# Fitting a nanobody to PhnH

How can a binder cover greasy side chains when charged ones lie right beside them? This site on PhnH, a phosphonate C-P lyase system protein from Alphaproteobacteria, mixes leucines and alanines with acids and arginines across helices, strands and loops. Burying the former tends to pay, while burying the latter without partners tends to cost.

Target sequence: MDASALIAVPVPNDLERLHNATYDALMWALARPGTVQTLPQPGLEAIVETLIDRECRVFSGHKTLLPLIASTGAAITGARDADHAFIDLETEAGLRDLAVAPAGSHLYPDDGATVFSGARIGEGQGLRLRGPGIETYEDIRLGGLRPDIWTLRATRCLYPTGFELFFVDGDRVVGLPRSTTVEVL

Starting nanobody: QVKLQQSGGGLVQPGGSLRLSCAASESIKNLEMPGWYRQAPGNQRELVATIDSDGFTFYADSVKGRFTISRDNAKNTVYLQMNNLEPGDTAVYYCNLARQEKGGPIKNYWGQGTQVTVSS

Predicted structure:
């Protein structure tokens, strides 16, 4: 019967391949800060679908993401209680949310939040990055962000504590782990 | 380099008030968000309050409604008004700002610390 052959065919593996590729891009974005990585599907929605599950505590400043986050079974929380935060860093409200995002502790530095924001990669404010995963320095440009986030970040990312930042522009992503130092050009 | 000189603090009864001051040796620039942190014995330094150049304020939940951060641009000074103090507010309080010096990354500058003790 042809039905058993159709059941065996690859639809389940396509979703797994998308999630694996998304996860790999995010991991490389942190491993090589400032480098542009490619997501297999654009936007914050794909990141929610890949990373967020019922064990997560999630904040979103994007109301349009809330139904998708709720569908994962994750706890929707305020920014101060989130392990994953989707923050609009173009806005004053987003600056307030970043100011209170968890930075972990000396004993548990990995308890800091993972933060995602939209941005325009390749334009806007020039930044020079240094730290682990960077040979000497890496120069990038990020637009669509409040300029005061960099001094705020410096006050919150007191290594080994801090939060991880990802900047998403369509299918492109740049990572900024808590260990990376920033010079505004 | 900017220097941050703190004043205020001391011993107070529960329910009392204190005002902390932090004078910067140079003007505080637009993109610098001065703020207050505190550290109790055995704990990590934690954010208490910060204020941006537009006067928008950000507070830890534990101090909302009791503490007020403000700034006086003419004096290059940041204040923390602390009302209805509780024993859990006992800590060393530090003022802070992050500034980029020419040719370098953004760095944190800290005041010397001010002890606040709320005795039960």
């Amino acid at each position: 019967m042809d039905a058993s052959a159709l059941i065996a065919v690859p639809v389940p593996n396509d979703l797994e391949r998308l999630h694996n590729a998304t996860y790999d891009a995010l991991m490389w974005a942190l491993a090589r800060p400032g480098t542009v990585q490619t997501l297999p599907q654009p936007g914050l929605e794909a990141i929610v679908e890949t990373l967020i599950d019922r064990e997560c505590r999630v904040f979103s400043g994007h109301k349009t993401l809330l139904p998708l986050i709720a569908s994962t079974g994750a706890a929707i929380t305020g920014a101060r209680d989130a392990d994953h935060a989707f923050i609009d860093l173009e806005t004053e409200a987003g600056l307030r949310d970043l100011a209170v995002a968890p930075a972990g502790s000396h004993l548990y530095p990995d308890d800091g939040a993972t933060v995602f924001s939209g941005a325009r990669i390749g334009e806007g404010q020039g930044l020079r990055l240094r730290g682990p995963g960077i040979e000497t320095y890496e120069d990038i440009r990020l637009g669509g962000l409040r300029p005061d986030i960099w001094t705020l970040r410096a006050t919150r990312c007191l290594y080994p504590t801090g939060f991880e930042l990802f900047f998403v522009d369509g299918d492109r992503v740049v990572g900024l782990p808590r260990s990376t130092t920033v010079e505004v050009l | 380099q900017v220097k941050l000189q703190q004043s205020g603090g001391g011993l107070v009864q529960p329910g009392g008030s204190l005002r902390l001051s932090c004078a910067a040796s140079e003007s505080i620039k637009n993109l610098e968000m001065p703020g207050w942190y505190r550290q109790a014995p055995g704990n990590q330094r934690e954010l208490v309050a910060t204020i941006d150049s537009d006067g928008f304020t950000f507070y830890a939940d534990s101090v909302k409604g009791r503490f007020t951060i403000s700034r006086d641009n003419a004096k290059n000074t940041v204040y923390l008004q602390m009302n209805n103090l509780e024993p859990g507010d006992t800590a060393v309080y530090y003022c802070n700002l992050a500034r980029q010096e020419k040719g370098g990354p953004i760095k944190n500058y800290w005041g010397q610390g001010t002890q606040v003790t709320v005795s039960s």

All structures and binding outcomes here come from computer prediction rather than measurement. Residues are numbered sequentially along each chain, without an antibody numbering scheme. Each candidate is built from and compared with the reference, the best design so far.

## F58L

Is it true that F58L would leave predicted binding unaffected?

Result: No, binding is predicted to drop.

In the binder's CDR2, Phe58 rests against target Leu95, Arg96 and Ala99. Leucine keeps only Arg96, so it probably covers the nonpolar part of this helix less well. Phe58 stays.

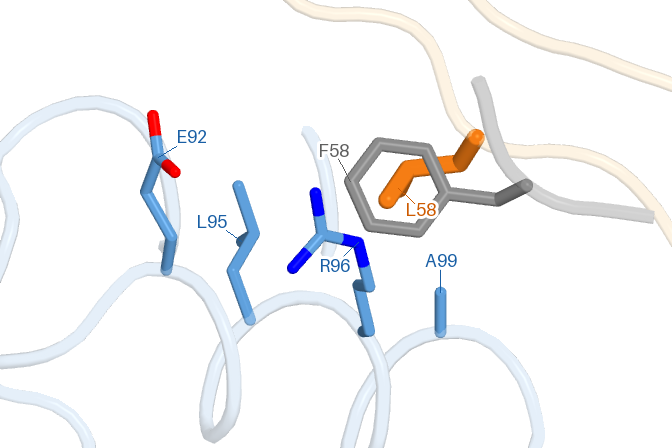
F58L beside target Glu92, Leu95, Arg96 and Ala99, with the old side chain gray, the new one orange and target residues blue. Here and below, any dashes link polar atoms that lie close in one sampled model; the text follows the consensus of the predictions, so the two can differ.

## N96D

Would you expect N96D to help this binder engage the target?

Result: No, predicted engagement seems essentially unaffected.

This CDR3 position only grazes target Thr155, as either amide or acid. The added charge apparently has little to interact with, and the reference is unchanged.

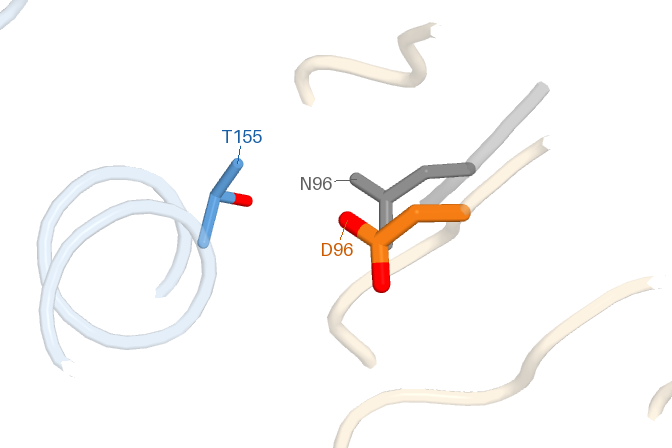
N96D beside target Thr155.

## D52T

Can the D52T variant out-bind the reference in the prediction?

Result: Yes, it is predicted to.

The binder's Asp52, in CDR2, sits near two target acids, Glu92 and Asp148. Threonine is neutral and lightly brushes target Leu95, so relief of charge repulsion is the likely benefit. D52T is carried forward.

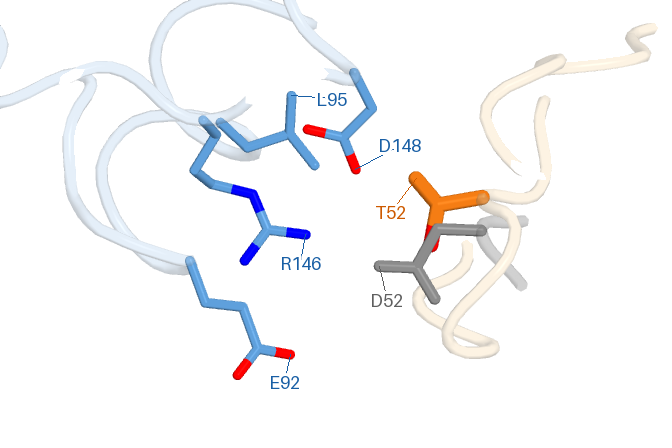
D52T among target Glu92, Leu95, Arg146 and Asp148.

## L31Y and G103Y

Should we expect L31Y with G103Y to leave binding intact, or change it?

Result: Change it, much for the worse in the prediction.

In the reference, CDR1's Leu31 lies against target Pro147 and makes a backbone hydrogen bond to target Thr151. CDR3's Gly103 skims target Glu183. With both tyrosines, the complex cannot be modelled reliably. Added bulk is a possible cause, but neither substitution can be singled out, and neither is kept.

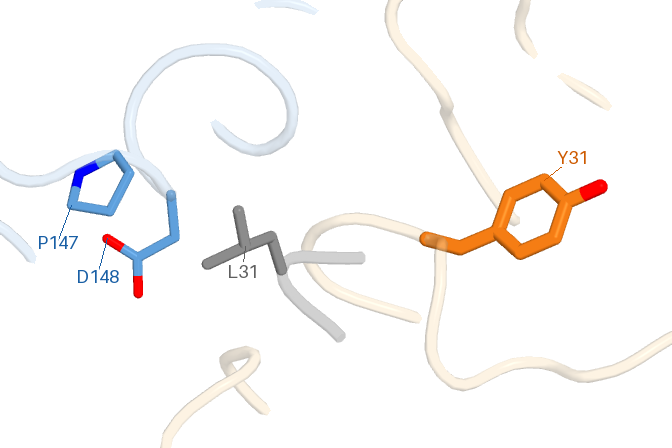
L31Y near target Pro147 and Asp148, with the variant laid onto the earlier design's pose.

## D54E and P105I

What is the expected affinity change for D54E with P105I?

Result: A large predicted decrease.

CDR2's Asp54 lies near the like-charged target Glu92, and CDR3's Pro105 rests on target Thr181. The longer acid might worsen repulsion, or losing proline might loosen the loop, but no trustworthy pose emerges to decide between them. The pair is dropped.

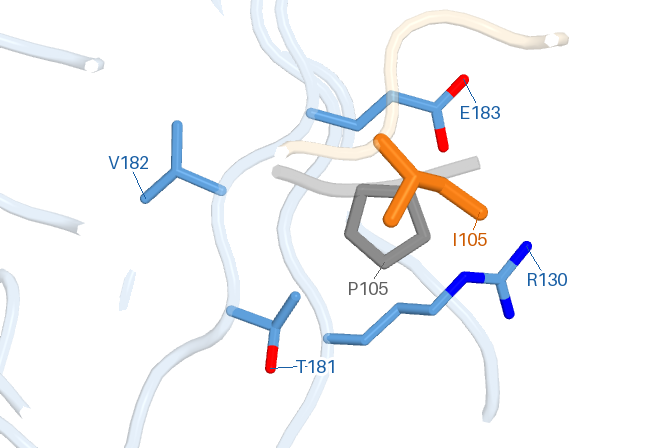
P105I near target Arg130, Thr181, Val182 and Glu183.

## F58I and G104E

Is it true that F58I with G104E would leave predicted binding unaffected?

Result: No, binding is predicted to rise.

In the current reference, the binder's Phe58 touches only target Ala99, whereas isoleucine also reaches Leu95 and Arg96. CDR3 position 104 grazes target Glu183 before and after. Nearby, binder Ser53 gains hydrogen bonds to target Asp148.

Isoleucine branches closer to the backbone than leucine and may fit this helix better, though the credit belongs to the pair. Both substitutions join D52T in the reference.

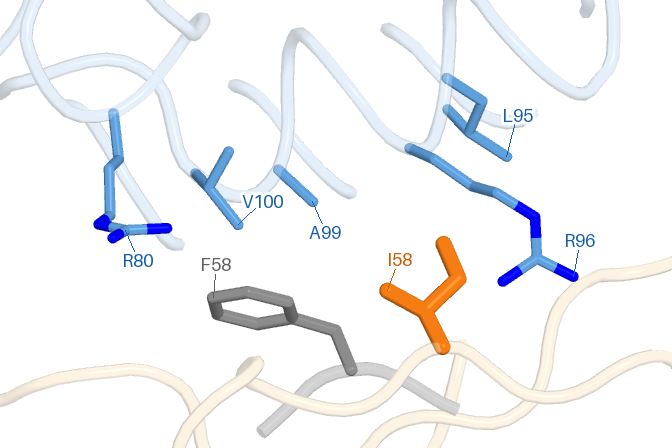
F58I with target Arg80, Leu95, Arg96, Ala99 and Val100.

## E32N and T57P

Would you expect E32N with T57P to help this binder engage the target?

Result: No, it is predicted to hinder engagement.

CDR2's Thr57 makes a backbone hydrogen bond to target Arg96. Proline, which restricts the backbone and lacks an amide hydrogen, makes no lasting contact. In CDR1, Asn32 sits more closely against target Thr151 than glutamate does, but neighboring Leu31 loses its hold on target Pro147 and Thr151. Either change could matter, and neither is kept.

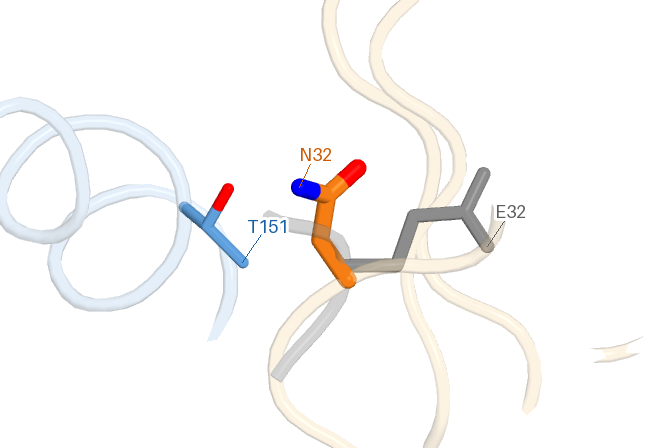
E32N beside target Thr151.

## M33T and D54S

Can the variant with M33T and D54S out-bind the reference in the prediction?

Result: No, the two are predicted to roughly tie.

CDR1's Met33 covers target Asp148, Thr151 and Leu152, while threonine instead hydrogen-bonds to Thr151. Binder Asp54 forms a salt bridge with target Arg146. Serine trades this for hydrogen bonds to Arg146 and Asp148, and escapes repulsion from target Glu92. Polar gains may offset the lost packing, which includes that of binder Leu31. The reference stands.

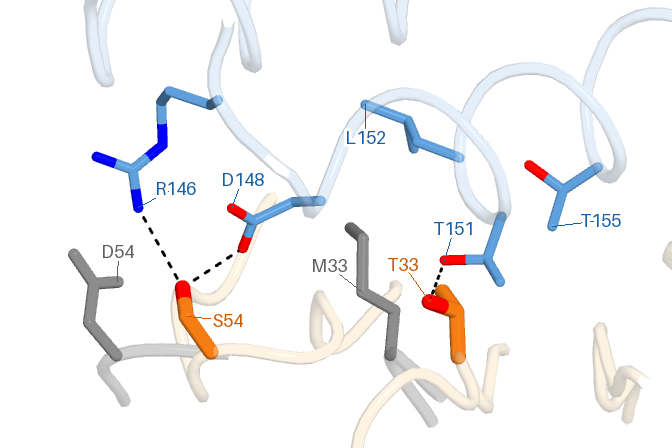
M33T and D54S with target Arg146, Asp148, Thr151, Leu152 and Thr155.

## E32N and R99L

Should we expect E32N with R99L to leave binding intact, or change it?

Result: Change it, for the worse in the prediction.

CDR3 position 99 has no stable target contact as arginine or leucine. Binder Asn32 hydrogen-bonds to target Thr151, yet binder Leu31 again loses Pro147 and Thr151. The repetition suggests that E32N shifts CDR1, although it is never tested alone. The pair is set aside.

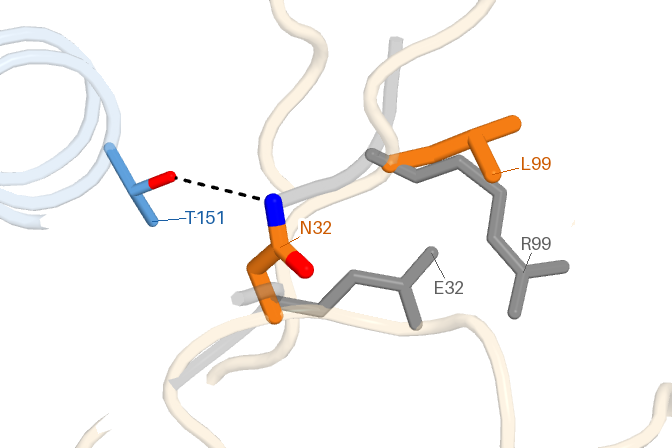
E32N and R99L, with target Thr151.

## S53R

What is the expected affinity change for the S53R variant?

Result: A large predicted decrease.

CDR2's Ser53 hydrogen-bonds to target Asp148 through both side chain and backbone. Arginine keeps the backbone bond but forms no salt bridge. It lies against target Pro147, which binder Leu31 no longer touches. A small hydroxyl seems to suit this spot better than a long cation, so Ser53 stays.

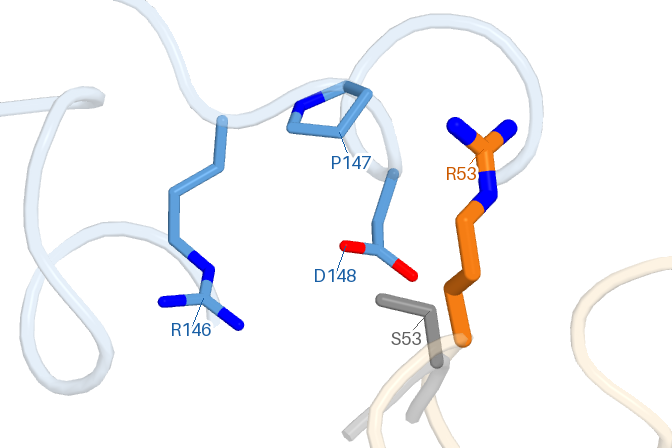
S53R beside target Arg146, Pro147 and Asp148.

## F56L

Is it true that F56L would leave predicted binding unaffected?

Result: No, binding is predicted to drop.

CDR2's Phe56 lies against target Glu92. Leucine keeps that contact and adds target Arg96, so the contacts do not explain the decline. The broad aromatic face may simply fit better, and it is retained.

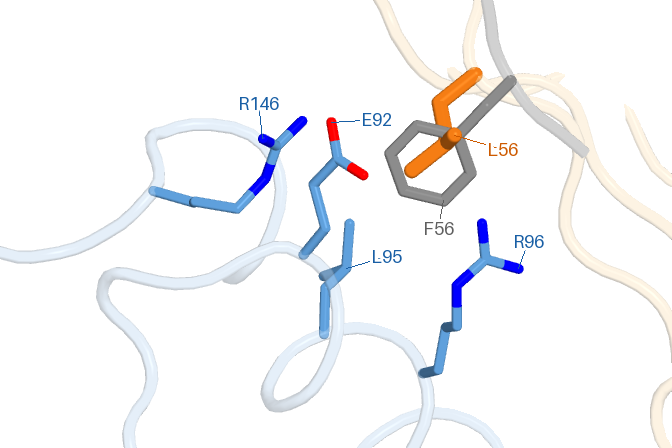
F56L with target Glu92, Leu95, Arg96 and Arg146.

## L31W and S53D

Would you expect L31W with S53D to help this binder engage the target?

Result: No, it is predicted to hinder engagement greatly.

Tryptophan loses the contacts of binder Leu31 with target Pro147, Asp148 and Thr151. Aspartate gives up the hydrogen bonds of binder Ser53 and presses a negative charge against Asp148. Both changes plausibly hurt, and neither is adopted.

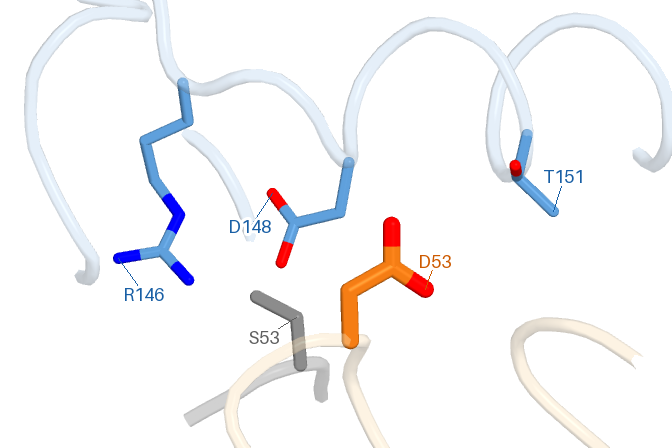
S53D beside target Arg146, Asp148 and Thr151.

## L31N and I106A

Can the variant with L31N and I106A out-bind the reference in the prediction?

Result: No, it is predicted to be about level.

Binder Asn31 keeps the backbone bond to target Thr151 but loses leucine's packing. CDR3's Ile106 nestles against target Trp150 and Ala154 and pairs backbones with Val182, while alanine only skims Ala154 and Val182. These losses leave the tie unexplained. The reference is unchanged.

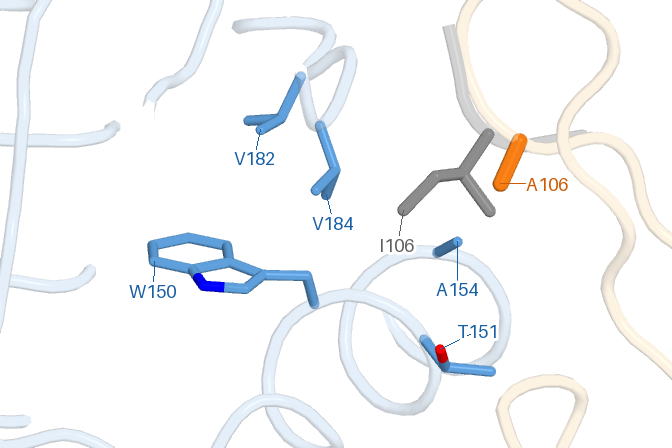
I106A with target Trp150, Thr151, Ala154, Val182 and Val184.

## T52I and D54G

Should we expect T52I with D54G to leave binding intact, or change it?

Result: Change it, with a steep predicted decline.

In the reference, binder Thr52 rests on target Leu95 and binder Asp54 bridges to target Arg146. The variant has no dependable pose. Isoleucine may crowd the site or glycine may loosen CDR2. Losing the salt bridge seems an incomplete explanation, since the D54S candidate ties without it. Neither substitution is kept.

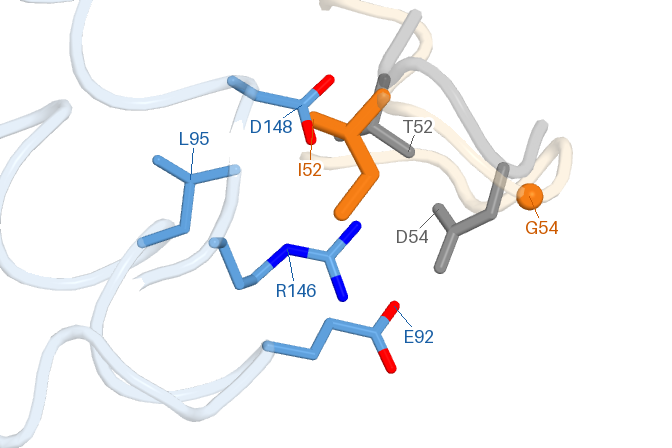
T52I and D54G with target Glu92, Leu95, Arg146 and Asp148.

## Q100A

What is the expected affinity change for the Q100A variant?

Result: A large predicted decrease.

CDR3's Gln100 lies along target Glu183 and Val184 and hydrogen-bonds to the Val184 backbone. Alanine lacks both the reach and the amide, and loses these contacts. Binder Leu31 also slips from the target, suggesting that glutamine helps anchor the whole pose. Gln100 stays.

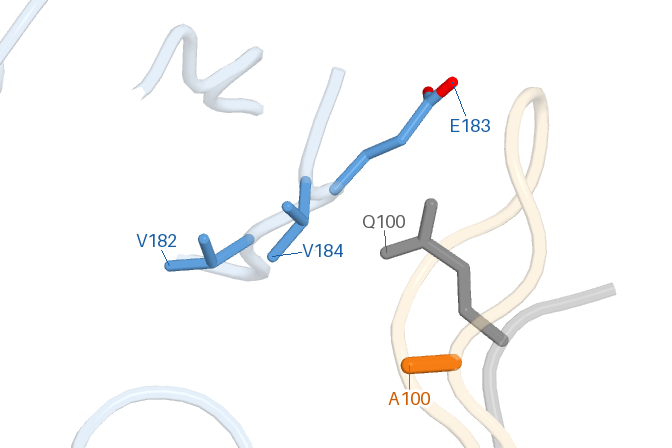
Q100A beside target Val182, Glu183 and Val184.

## The resulting design

The best design carries D52T, F58I and G104E. Its predicted binding is far better than that of the start, and its interface is modelled with confidence.

Final nanobody: QVKLQQSGGGLVQPGGSLRLSCAASESIKNLEMPGWYRQAPGNQRELVATITSDGFTIYADSVKGRFTISRDNAKNTVYLQMNNLEPGDTAVYYCNLARQEKGEPIKNYWGQGTQVTVSS

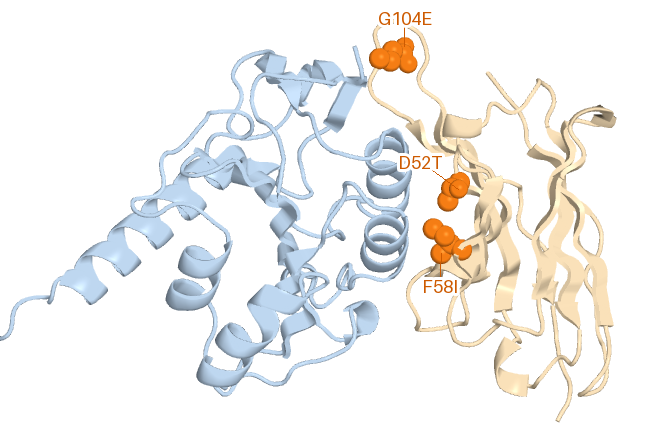
The final complex, with the target pale blue, the binder pale orange and side chains that differ from the start as orange spheres.

## What this target wants

Near target Glu92 and Asp148, the predictions favor small, neutral, polar side chains: threonine at binder position 52 and serine at 53. Along the helix bearing target Glu92, Leu95, Arg96 and Ala99, they favor phenylalanine at binder position 56 and isoleucine at 58, the latter tested only alongside G104E. At the target strand ending in Val184, they favor binder Gln100, with its long reach and hydrogen-bonding amide.

Binder positions 31, 33, 54 and 106 also contact the target, but tolerate some smaller or polar replacements in the pairs tried.

The predictions argue against an acid at binder position 52, arginine at 53, leucine at 56 or 58, and alanine at 100. Evidence from paired substitutions also counsels caution with large aromatics at 31, asparagine at 32, isoleucine at 52, aspartate at 53, glutamate or glycine at 54, proline at 57 and replacing the binder's Pro105.